The target is a SnoaL-like domain-containing protein from an Actinomycetes bacterium.

Target sequence: MKPLDVMHALLKKVHEKDLDGLMSFLADDCTISQDRNELLVSGKDALREFYKGILDRHSEMKIELADNFTVGSVLAVREINHDMMVDGKPQDVDTVWIYQIVNGKVNLMHVFSPESATRHAIKNA

Starting binder sequence: MNKEERLKEFEARALAGIIEAMENGEIDPEDVKIDKEQEKKLKKRIPEAYKNFIKVVEKQKKEKRKQ

Here is the predicted structure of the unmutated complex.
Amino acid sequence: MKPLDVMHALLKKVHEKDLDGLMSFLADDCTISQDRNELLVSGKDALREFYKGILDRHSEMKIELADNFTVGSVLAVREINHDMMVDGKPQDVDTVWIYQIVNGKVNLMHVFSPESATRHAIKNA
Amino acid sequence: MNKEERLKEFEARALAGIIEAMENGEIDPEDVKIDKEQEKKLKKRIPEAYKNFIKVVEKQKKEKRKQ
């Protein structure tokens, strides 16, 4: 039950539009945050509504887990969302996600946009 | 961008993100462990980012132990 295996299983549920299956991989107190410190979603009720909205938005989600590594229970992933509409044109969107995964469940999700990830890299260089 | 440069960029961005999450209290620094194989790769590909990352992890562990 490696962290990457959990994320692959979770992604399979997303592709299947299986909301209950997807939610089974999330801890009760799981959160989604973005960029520096913006909390977007906290707790299973809010997470369910969040993902229901994503899955109800039709469209084929073309998500690639392009690169990854793990430090303890923390998994870093480079996710590429193919053919996203940006400024009226389809573009591939390259994001960095940080996940914490314990006992087969995701406790934490933190996404960094391409611009935000660049700012953090420069700050720490 | 070739594959090696892309991988280095991803790794640096990822370490910076983990640092941010630790500083925000989202990740317990005691949960951040790098095995010897991964350490060897990161030290080779992104030595400056890796050194900074370890410095921050150790700082955060010390701050938590004082609380």
């Amino acid at each position: 039950m490696k962290p990457l295996d959990v994320m692959h299983a979770l992604l399979k549920k997303v592709h299947e539009k299986d909301l209950d299956g997807l939610m089974s991989f999330l801890a009760d107190d799981c959160t989604i945050s973005q960029d520096r410190n913006e909390l977007l979603v906290s707790g299973k009720d809010a997470l369910r509504e969040f993902y229901k909205g994503i899955l109800d938005r039709h469209s084929e989600m073309k998500i690639e887990l392009a690169d990854n590594f793990t430090v303890g229970s923390v998994l870093a992933v480079r996710e590429i969302n193919h053919d996203m509409m940006v400024d009226g044109k389809p573009q591939d969107v390259d994001t960095v996600w940080i996940y914490q995964i314990v006992n087969g469940k995701v406790n934490l999700m933190h996404v960094f946009s391409p611009e935000s990830a660049t700012r953090h890299a420069i700050k720490n260089a | 961008m070739n594959k090696e440069e892309r991988l280095k960029e991803f790794e640096a961005r990822a370490l910076a993100g983990i640092i941010e999450a630790m500083e925000n209290g989202e990740i317990d620094p005691e949960d951040v462990k790098i095995d010897k194989e991964q350490e060897k790769k990161l030290k080779k590909r992104i030595p400056e980012a890796y050194k900074n990352f370890i410095k921050v992890v150790e700082k955060q562990k010390k701050e938590k132990r004082k609380q």

All structures and outcomes below are model-based predictions, and none has been tested experimentally.

## Mutant 1: L7P

Problem: Leu7, in the binder's first helix, only grazes the target's Asp67. What happens to predicted binding in the L7P mutant?

Solution: It drops sharply. Pro7 makes no lasting contact, and the binder's Glu11 and Ala16 lose their packing. Proline lacks a backbone NH and probably disturbs the helix. The starting design remains the baseline.

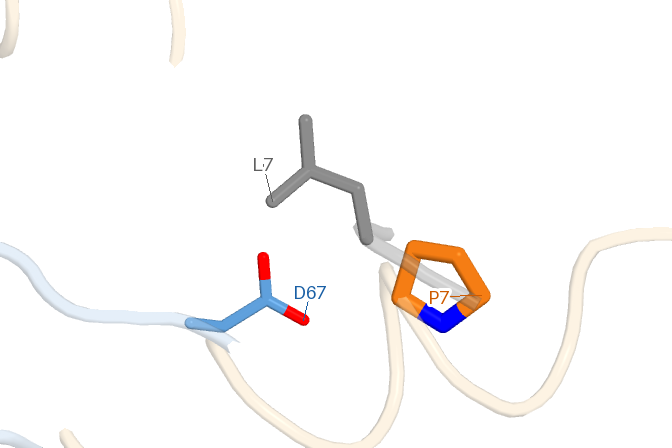
L7P beside the target's Asp67, with the old side chain gray, the new one orange and target residues blue. These views use one predicted model apiece and draw its polar contacts as dashes; only those that persist from model to model count as bonds in the text.

## Mutant 2: Q38L

Problem: Gln38, in the binder's second helix, rests against the target's Phe69. True or false: Q38L strengthens predicted binding.

Solution: True, predicted binding improves. Leu38 touches the same ring, and a nonpolar side chain probably suits that aromatic surface better than an amide does. Q38L joins the baseline.

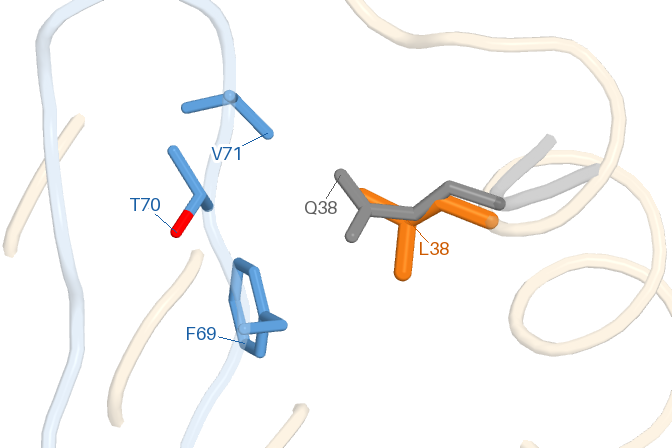
Q38L with the target's Phe69, Thr70 and Val71.

## Mutant 3: F10Y

Problem: Phe10, in the binder's first helix, nestles among the target's strand residues Asp67, Asn68, Phe69, Ala76, Val77, Arg78 and Val96. Is a gain, a loss or no change expected from F10Y?

Solution: A loss. Tyr10 hydrogen-bonds to the backbone of Ala76 but loses Asn68. The new bond may not repay the cost of fitting a hydroxyl into this snug site.

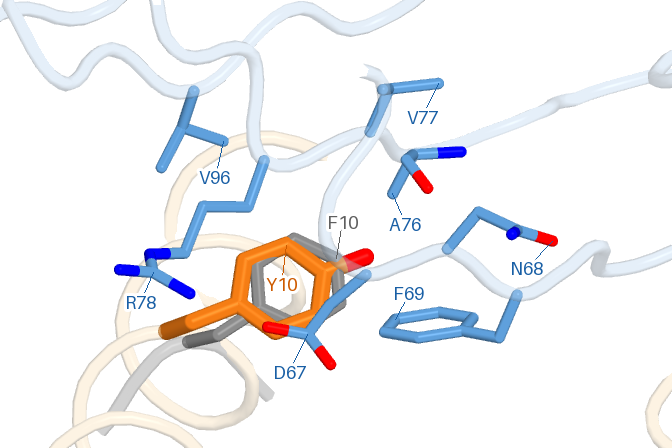
F10Y among the target's Asp67, Asn68, Phe69, Ala76, Val77, Arg78 and Val96.

## Mutant 4: D31E

Problem: Asp31, in the binder's loop, hydrogen-bonds to the target's Gln100. Is it true that D31E leaves predicted binding unaffected?

Solution: Yes, essentially. Glu31 bonds instead to the target's Ser73, through both backbone and side chain, apparently an even exchange. The baseline keeps Asp31.

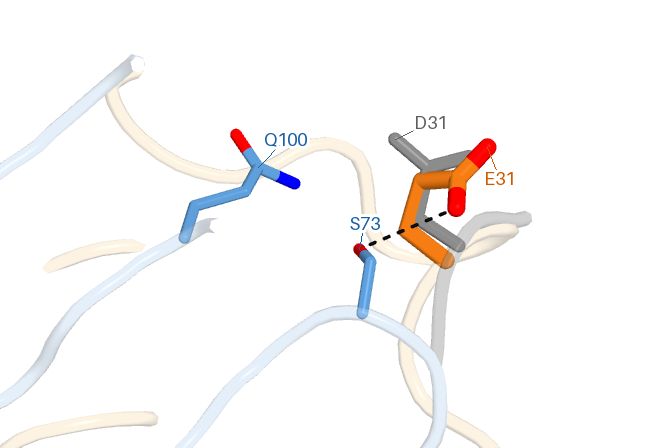
D31E with the target's Ser73 and Gln100.

## Mutant 5: F10H

Problem: The binder's Phe10 fills the site running from the target's Asp67 to Val96. Is F10H predicted to bind better than the baseline?

Solution: No, it is predicted worse. His10 hydrogen-bonds to the backbone of Asp67 but gives up Asn68, Phe69 and Ala76. The smaller, more polar ring probably fills the site less well.

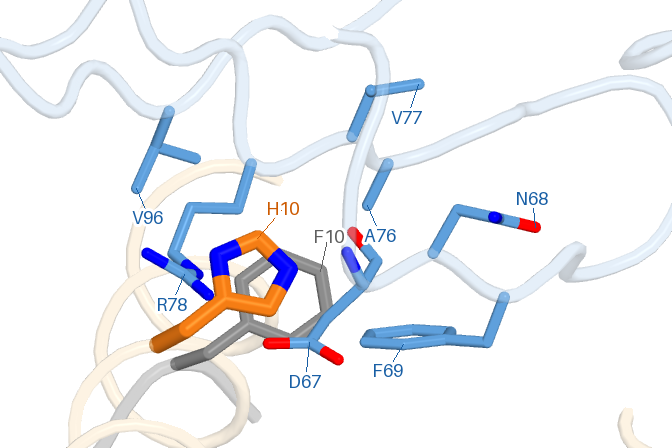
F10H with target residues including Asp67, Phe69, Ala76 and Val96.

## Mutant 6: R6F

Problem: Arg6, early in the binder's first helix, lies against the target's Arg78, bringing like charges together. What happens to predicted binding with R6F?

Solution: It goes down. Phe6 hardly reaches Arg78, and the binder's Ile27 and Asp31 lose contacts with the target's Leu108 and Gln100. Any relief from repulsion seems to be outweighed by the lost contacts.

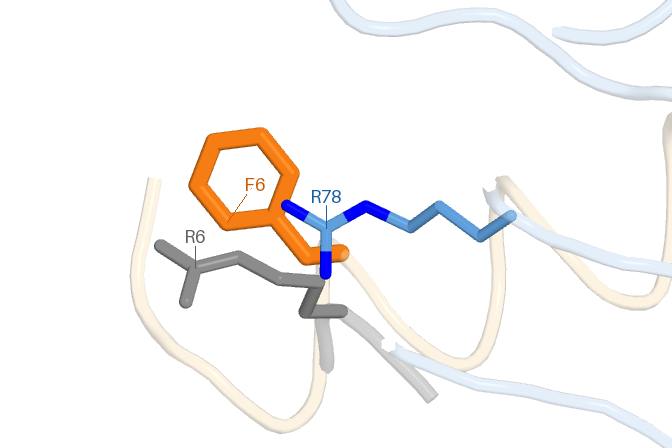
R6F beside the target's Arg78.

## Mutant 7: L15I

Problem: Leu15, in the binder's first helix, leans on the target's Phe69. True or false: L15I strengthens predicted binding.

Solution: False; the prediction is essentially unchanged. Ile15 only brushes Phe69, which suggests that this contact contributes little. Leu15 stays in the baseline.

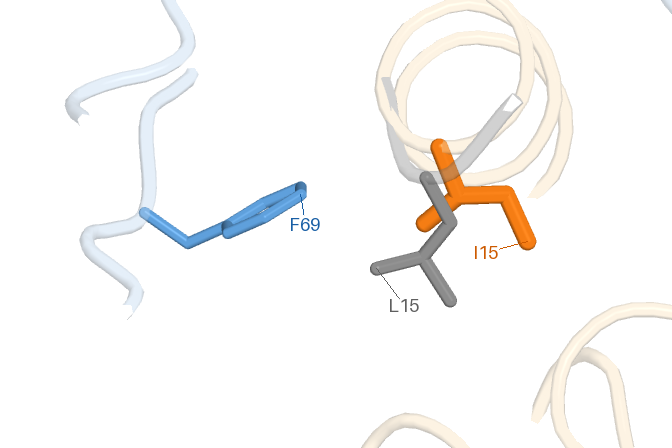
L15I beside the target's Phe69.

## Mutant 8: E11F

Problem: Glu11, in the binder's first helix, also touches the target's Phe69. Does the model give a gain, a loss or no change for E11F?

Solution: A loss. Phe11 still meets Phe69, but the binder's Leu15 loses that ring and its Leu7 loses the target's Asp67. The bulky replacement may crowd its neighbors.

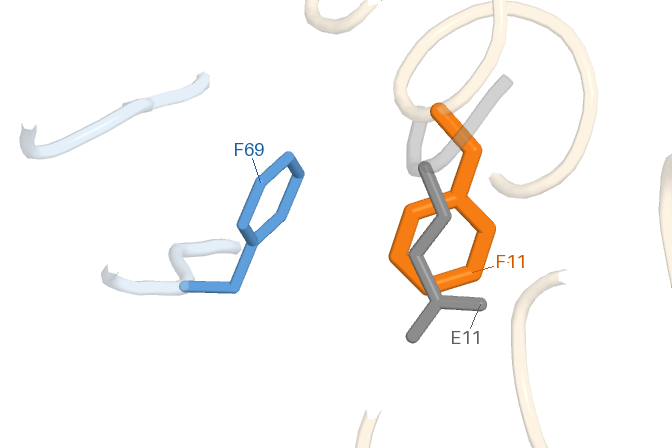
E11F against the target's Phe69.

## Mutant 9: R13S

Problem: Arg13, in the binder's first helix, touches the target's Val96 and hydrogen-bonds to the backbone of Phe112. Is it true that R13S leaves predicted binding unaffected?

Solution: Yes, essentially, although Ser13 makes no persistent contact. Arginine's interactions may only just repay the cost of immobilizing a long, charged side chain. The baseline keeps Arg13.

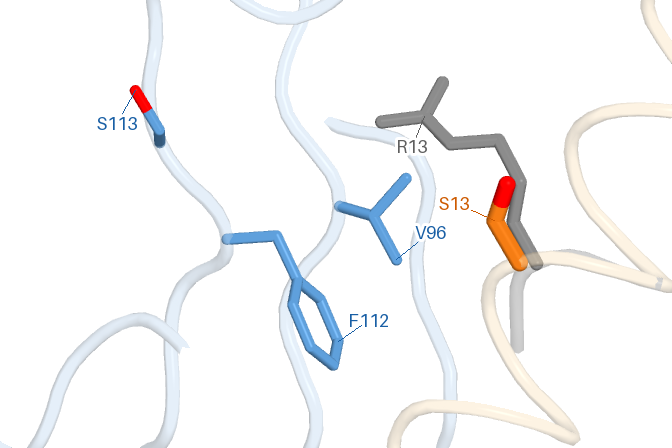
R13S with the target's Val96, Phe112 and Ser113.

## Mutant 10: L38Y

Problem: The binder's Leu38 sits against the target's Phe69. Is L38Y predicted to be the better binder?

Solution: No, it is predicted comparable. Tyr38 also packs there, while the binder's loop gains hydrogen bonds at Asp31 and loses them at Glu26. Either an aliphatic or an aromatic surface seems to serve, and Leu38 stays.

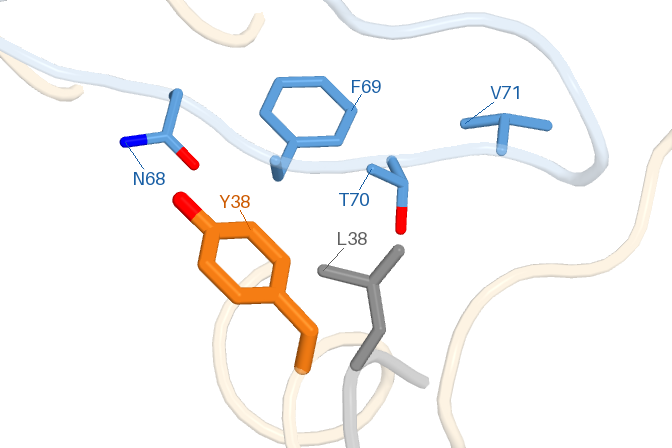
L38Y with the target's Asn68, Phe69, Thr70 and Val71.

## Mutant 11: R6W + E11Q

Problem: The binder's Arg6 touches the target's Arg78, and its Glu11 touches Phe69. What happens to predicted binding with R6W + E11Q?

Solution: It falls steeply. Trp6 packs against the target's Arg78 and Asp94 and hydrogen-bonds to the latter, while Gln11 keeps Phe69. The binder's Asp31 loses its bond to Gln100, but the contacts hardly explain so large a drop, and neither replacement can be singled out.

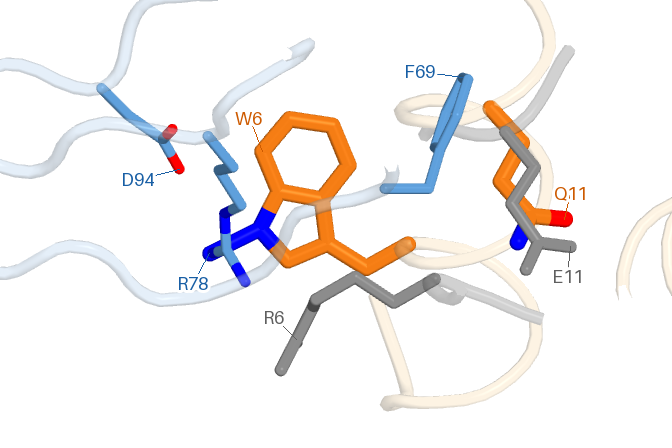
R6W + E11Q with the target's Phe69, Arg78 and Asp94.

## Mutant 12: E11Y + V32Y

Problem: The binder's Glu11 meets the target's Phe69, and its loop residue Val32 meets Val71. True or false: E11Y + V32Y strengthens predicted binding.

Solution: False; predicted binding gets much weaker. Both tyrosines keep those partners, but the binder's Leu15 and Ile18 lose the target's Phe69 and Ile98, respectively. Crowding is plausible, as with E11F, though the blame cannot be apportioned.

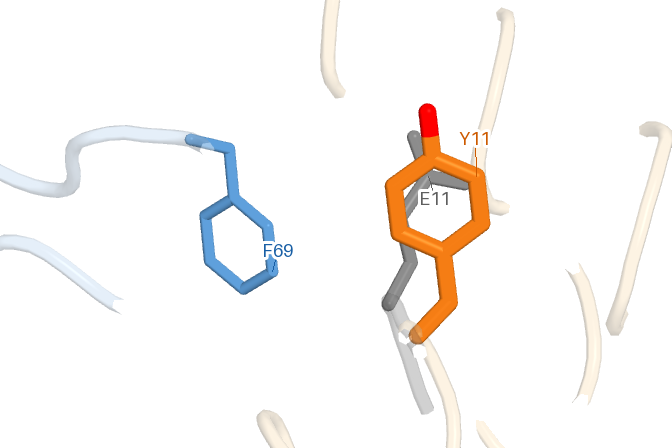
E11Y beside the target's Phe69.

## Mutant 13: F10M

Problem: The binder's Phe10 contacts target side chains including Phe69, Ala76 and Val96. Is a gain, a loss or no change predicted for F10M?

Solution: A loss. Met10 reaches all the same residues, though the binder's Asn24, Glu26 and Asp31 lose hydrogen bonds. Together with the tyrosine and histidine results, this suggests that the site prefers a rigid, wholly nonpolar ring.

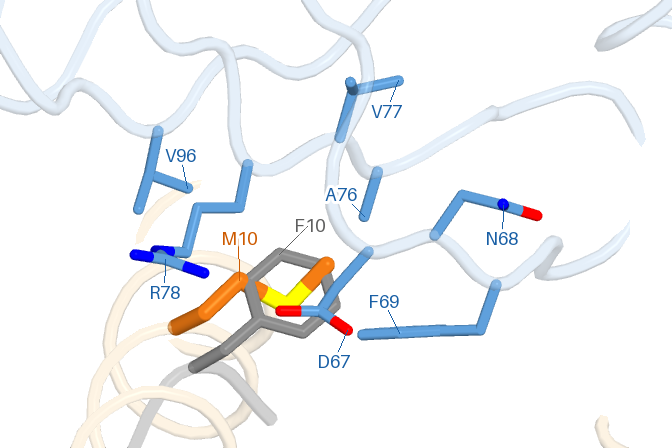
F10M with target residues including Phe69, Ala76, Arg78 and Val96.

## Mutant 14: L15M + E26L

Problem: The binder's Leu15 touches the target's Phe69. Its loop residue Glu26 hydrogen-bonds to Ser33 and His110 and rests on Leu108. Is it true that L15M + E26L leaves predicted binding unaffected?

Solution: No, it rises, even though the binder's Asn24 loses a hydrogen bond. Met15 only skims Phe69, while Leu26 packs against the target's Asn37 and His110. Removing a partly buried charge may help, but neither replacement was tried alone. Both join the baseline.

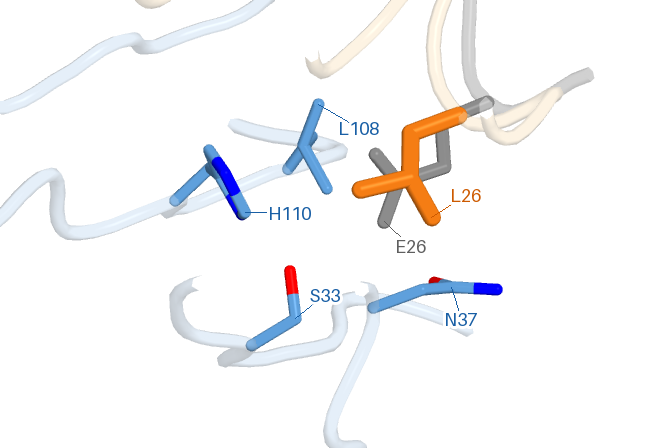
E26L with the target's Ser33, Asn37, Leu108 and His110.

## Mutant 15: A21I

Problem: Ala21, in the binder's first helix, scarcely reaches the target's His110. Is A21I predicted to be the better binder?

Solution: Yes, it is predicted better. Ile21 packs against the target's Ile98, His110 and Phe112, probably filling a largely hydrophobic gap on the strands. The binder's Asn24 also regains its bond to the backbone of the target's Arg36. A21I joins the baseline.

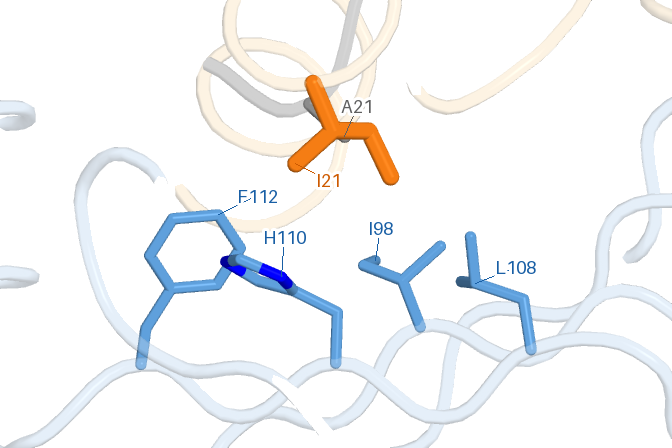
A21I with the target's Ile98, Leu108, His110 and Phe112.

## Mutant 16: K33I

Problem: Lys33, in the binder's loop, forms backbone-to-backbone hydrogen bonds with the target's Val71 and Gly72. What happens to predicted binding with K33I?

Solution: It stays about the same. Ile33 keeps those bonds and packs on Gly72, while the binder's Ile34 loses Val71. The backbone probably matters more than the side chain here. Lys33 stays.

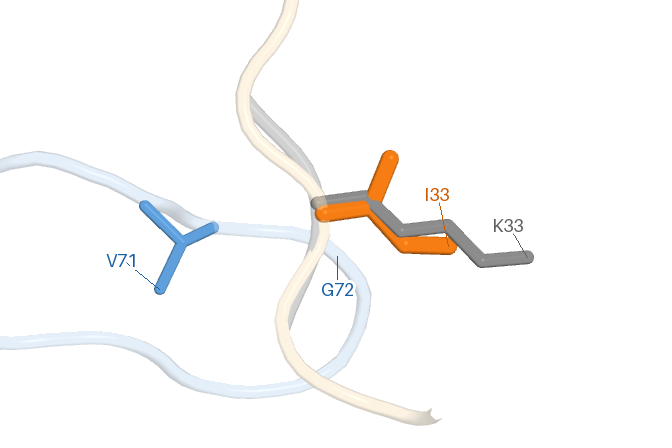
K33I with the target's Val71 and Gly72.

## Mutant 17: E20M

Problem: Glu20, in the binder's first helix, forms a salt bridge with the target's Arg36 and a hydrogen bond with His120. True or false: E20M strengthens predicted binding.

Solution: False; the prediction barely moves. Met20 packs against the target's Arg36 and Phe112, which seems to offset the lost polar interactions. The baseline keeps Glu20.

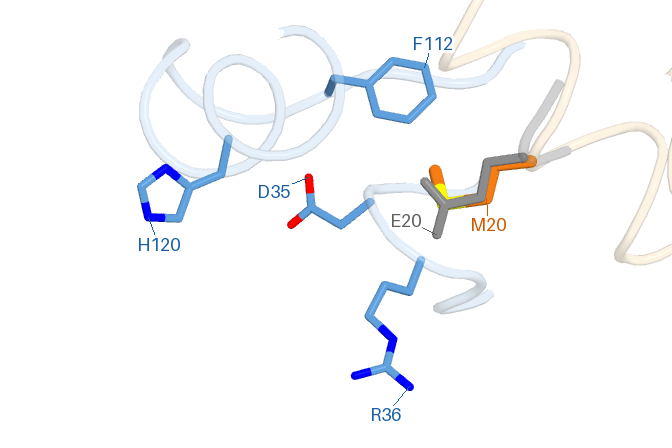
E20M with the target's Asp35, Arg36, Phe112 and His120.

## Mutant 18: R13I + N24S

Problem: The binder's Arg13 now touches only the target's Val96, and Asn24, late in the same helix, bonds to the backbone of the target's Arg36. Is a gain, a loss or no change expected from R13I + N24S?

Solution: A loss. Ile13 adds packing on the target's Phe112, Ser24 bonds to Asn37 instead, and the binder's Lys33 loses its backbone bond to Val71. The rearranged bonds or isoleucine's branched shape could be responsible; the pair does not separate them.

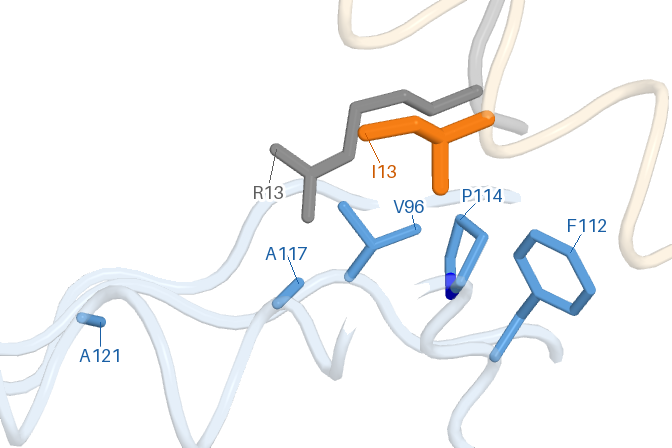
R13I with the target's Val96, Phe112, Pro114, Ala117 and Ala121.

## What the predictions favor

The best design is mutant 15, which carries L15M + A21I + E26L + Q38L and is predicted to bind far better than the starting binder, with a confidently modelled interface.

Final sequence: MNKEERLKEFEARAMAGIIEIMENGLIDPEDVKIDKELEKKLKKRIPEAYKNFIKVVEKQKKEKRKQ

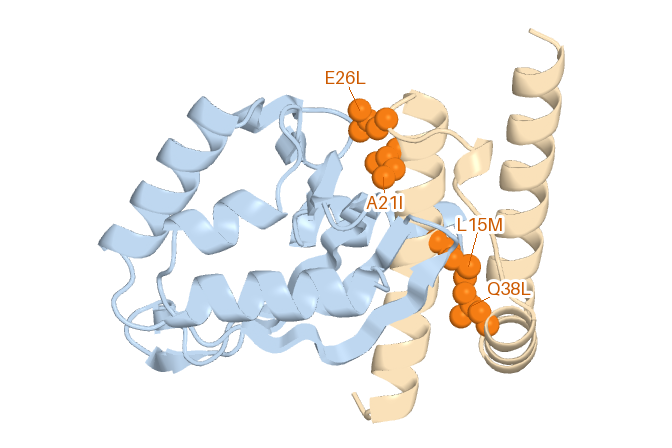
The final complex, with the target pale blue, the binder pale orange and side chains that differ from the start as orange spheres.

The predictions favor nonpolar packing across the target's strands. The binder needs phenylalanine at position 10, among the target's Phe69, Ala76 and Val96, and benefits from isoleucine at 21, against Ile98, His110 and Phe112. At 38, leucine or tyrosine suits the target's Phe69. Met15 and Leu26 are supported only as a pair.

Around this core, the binder's Ile18, Ile27, Val32 and Ile34 cover the target's Val71 and Val74, its backbone at 33 pairs with Val71 and Gly72, and its Asn24 bonds to the backbone of Arg36. Binder positions 13, 15, 20, 31 and 33 each tolerate the single replacement tried.

The predictions argue against proline at binder position 7, aromatic rings at 6 or 11, and trading the fit of Phe10 for an extra hydrogen bond or a flexible chain.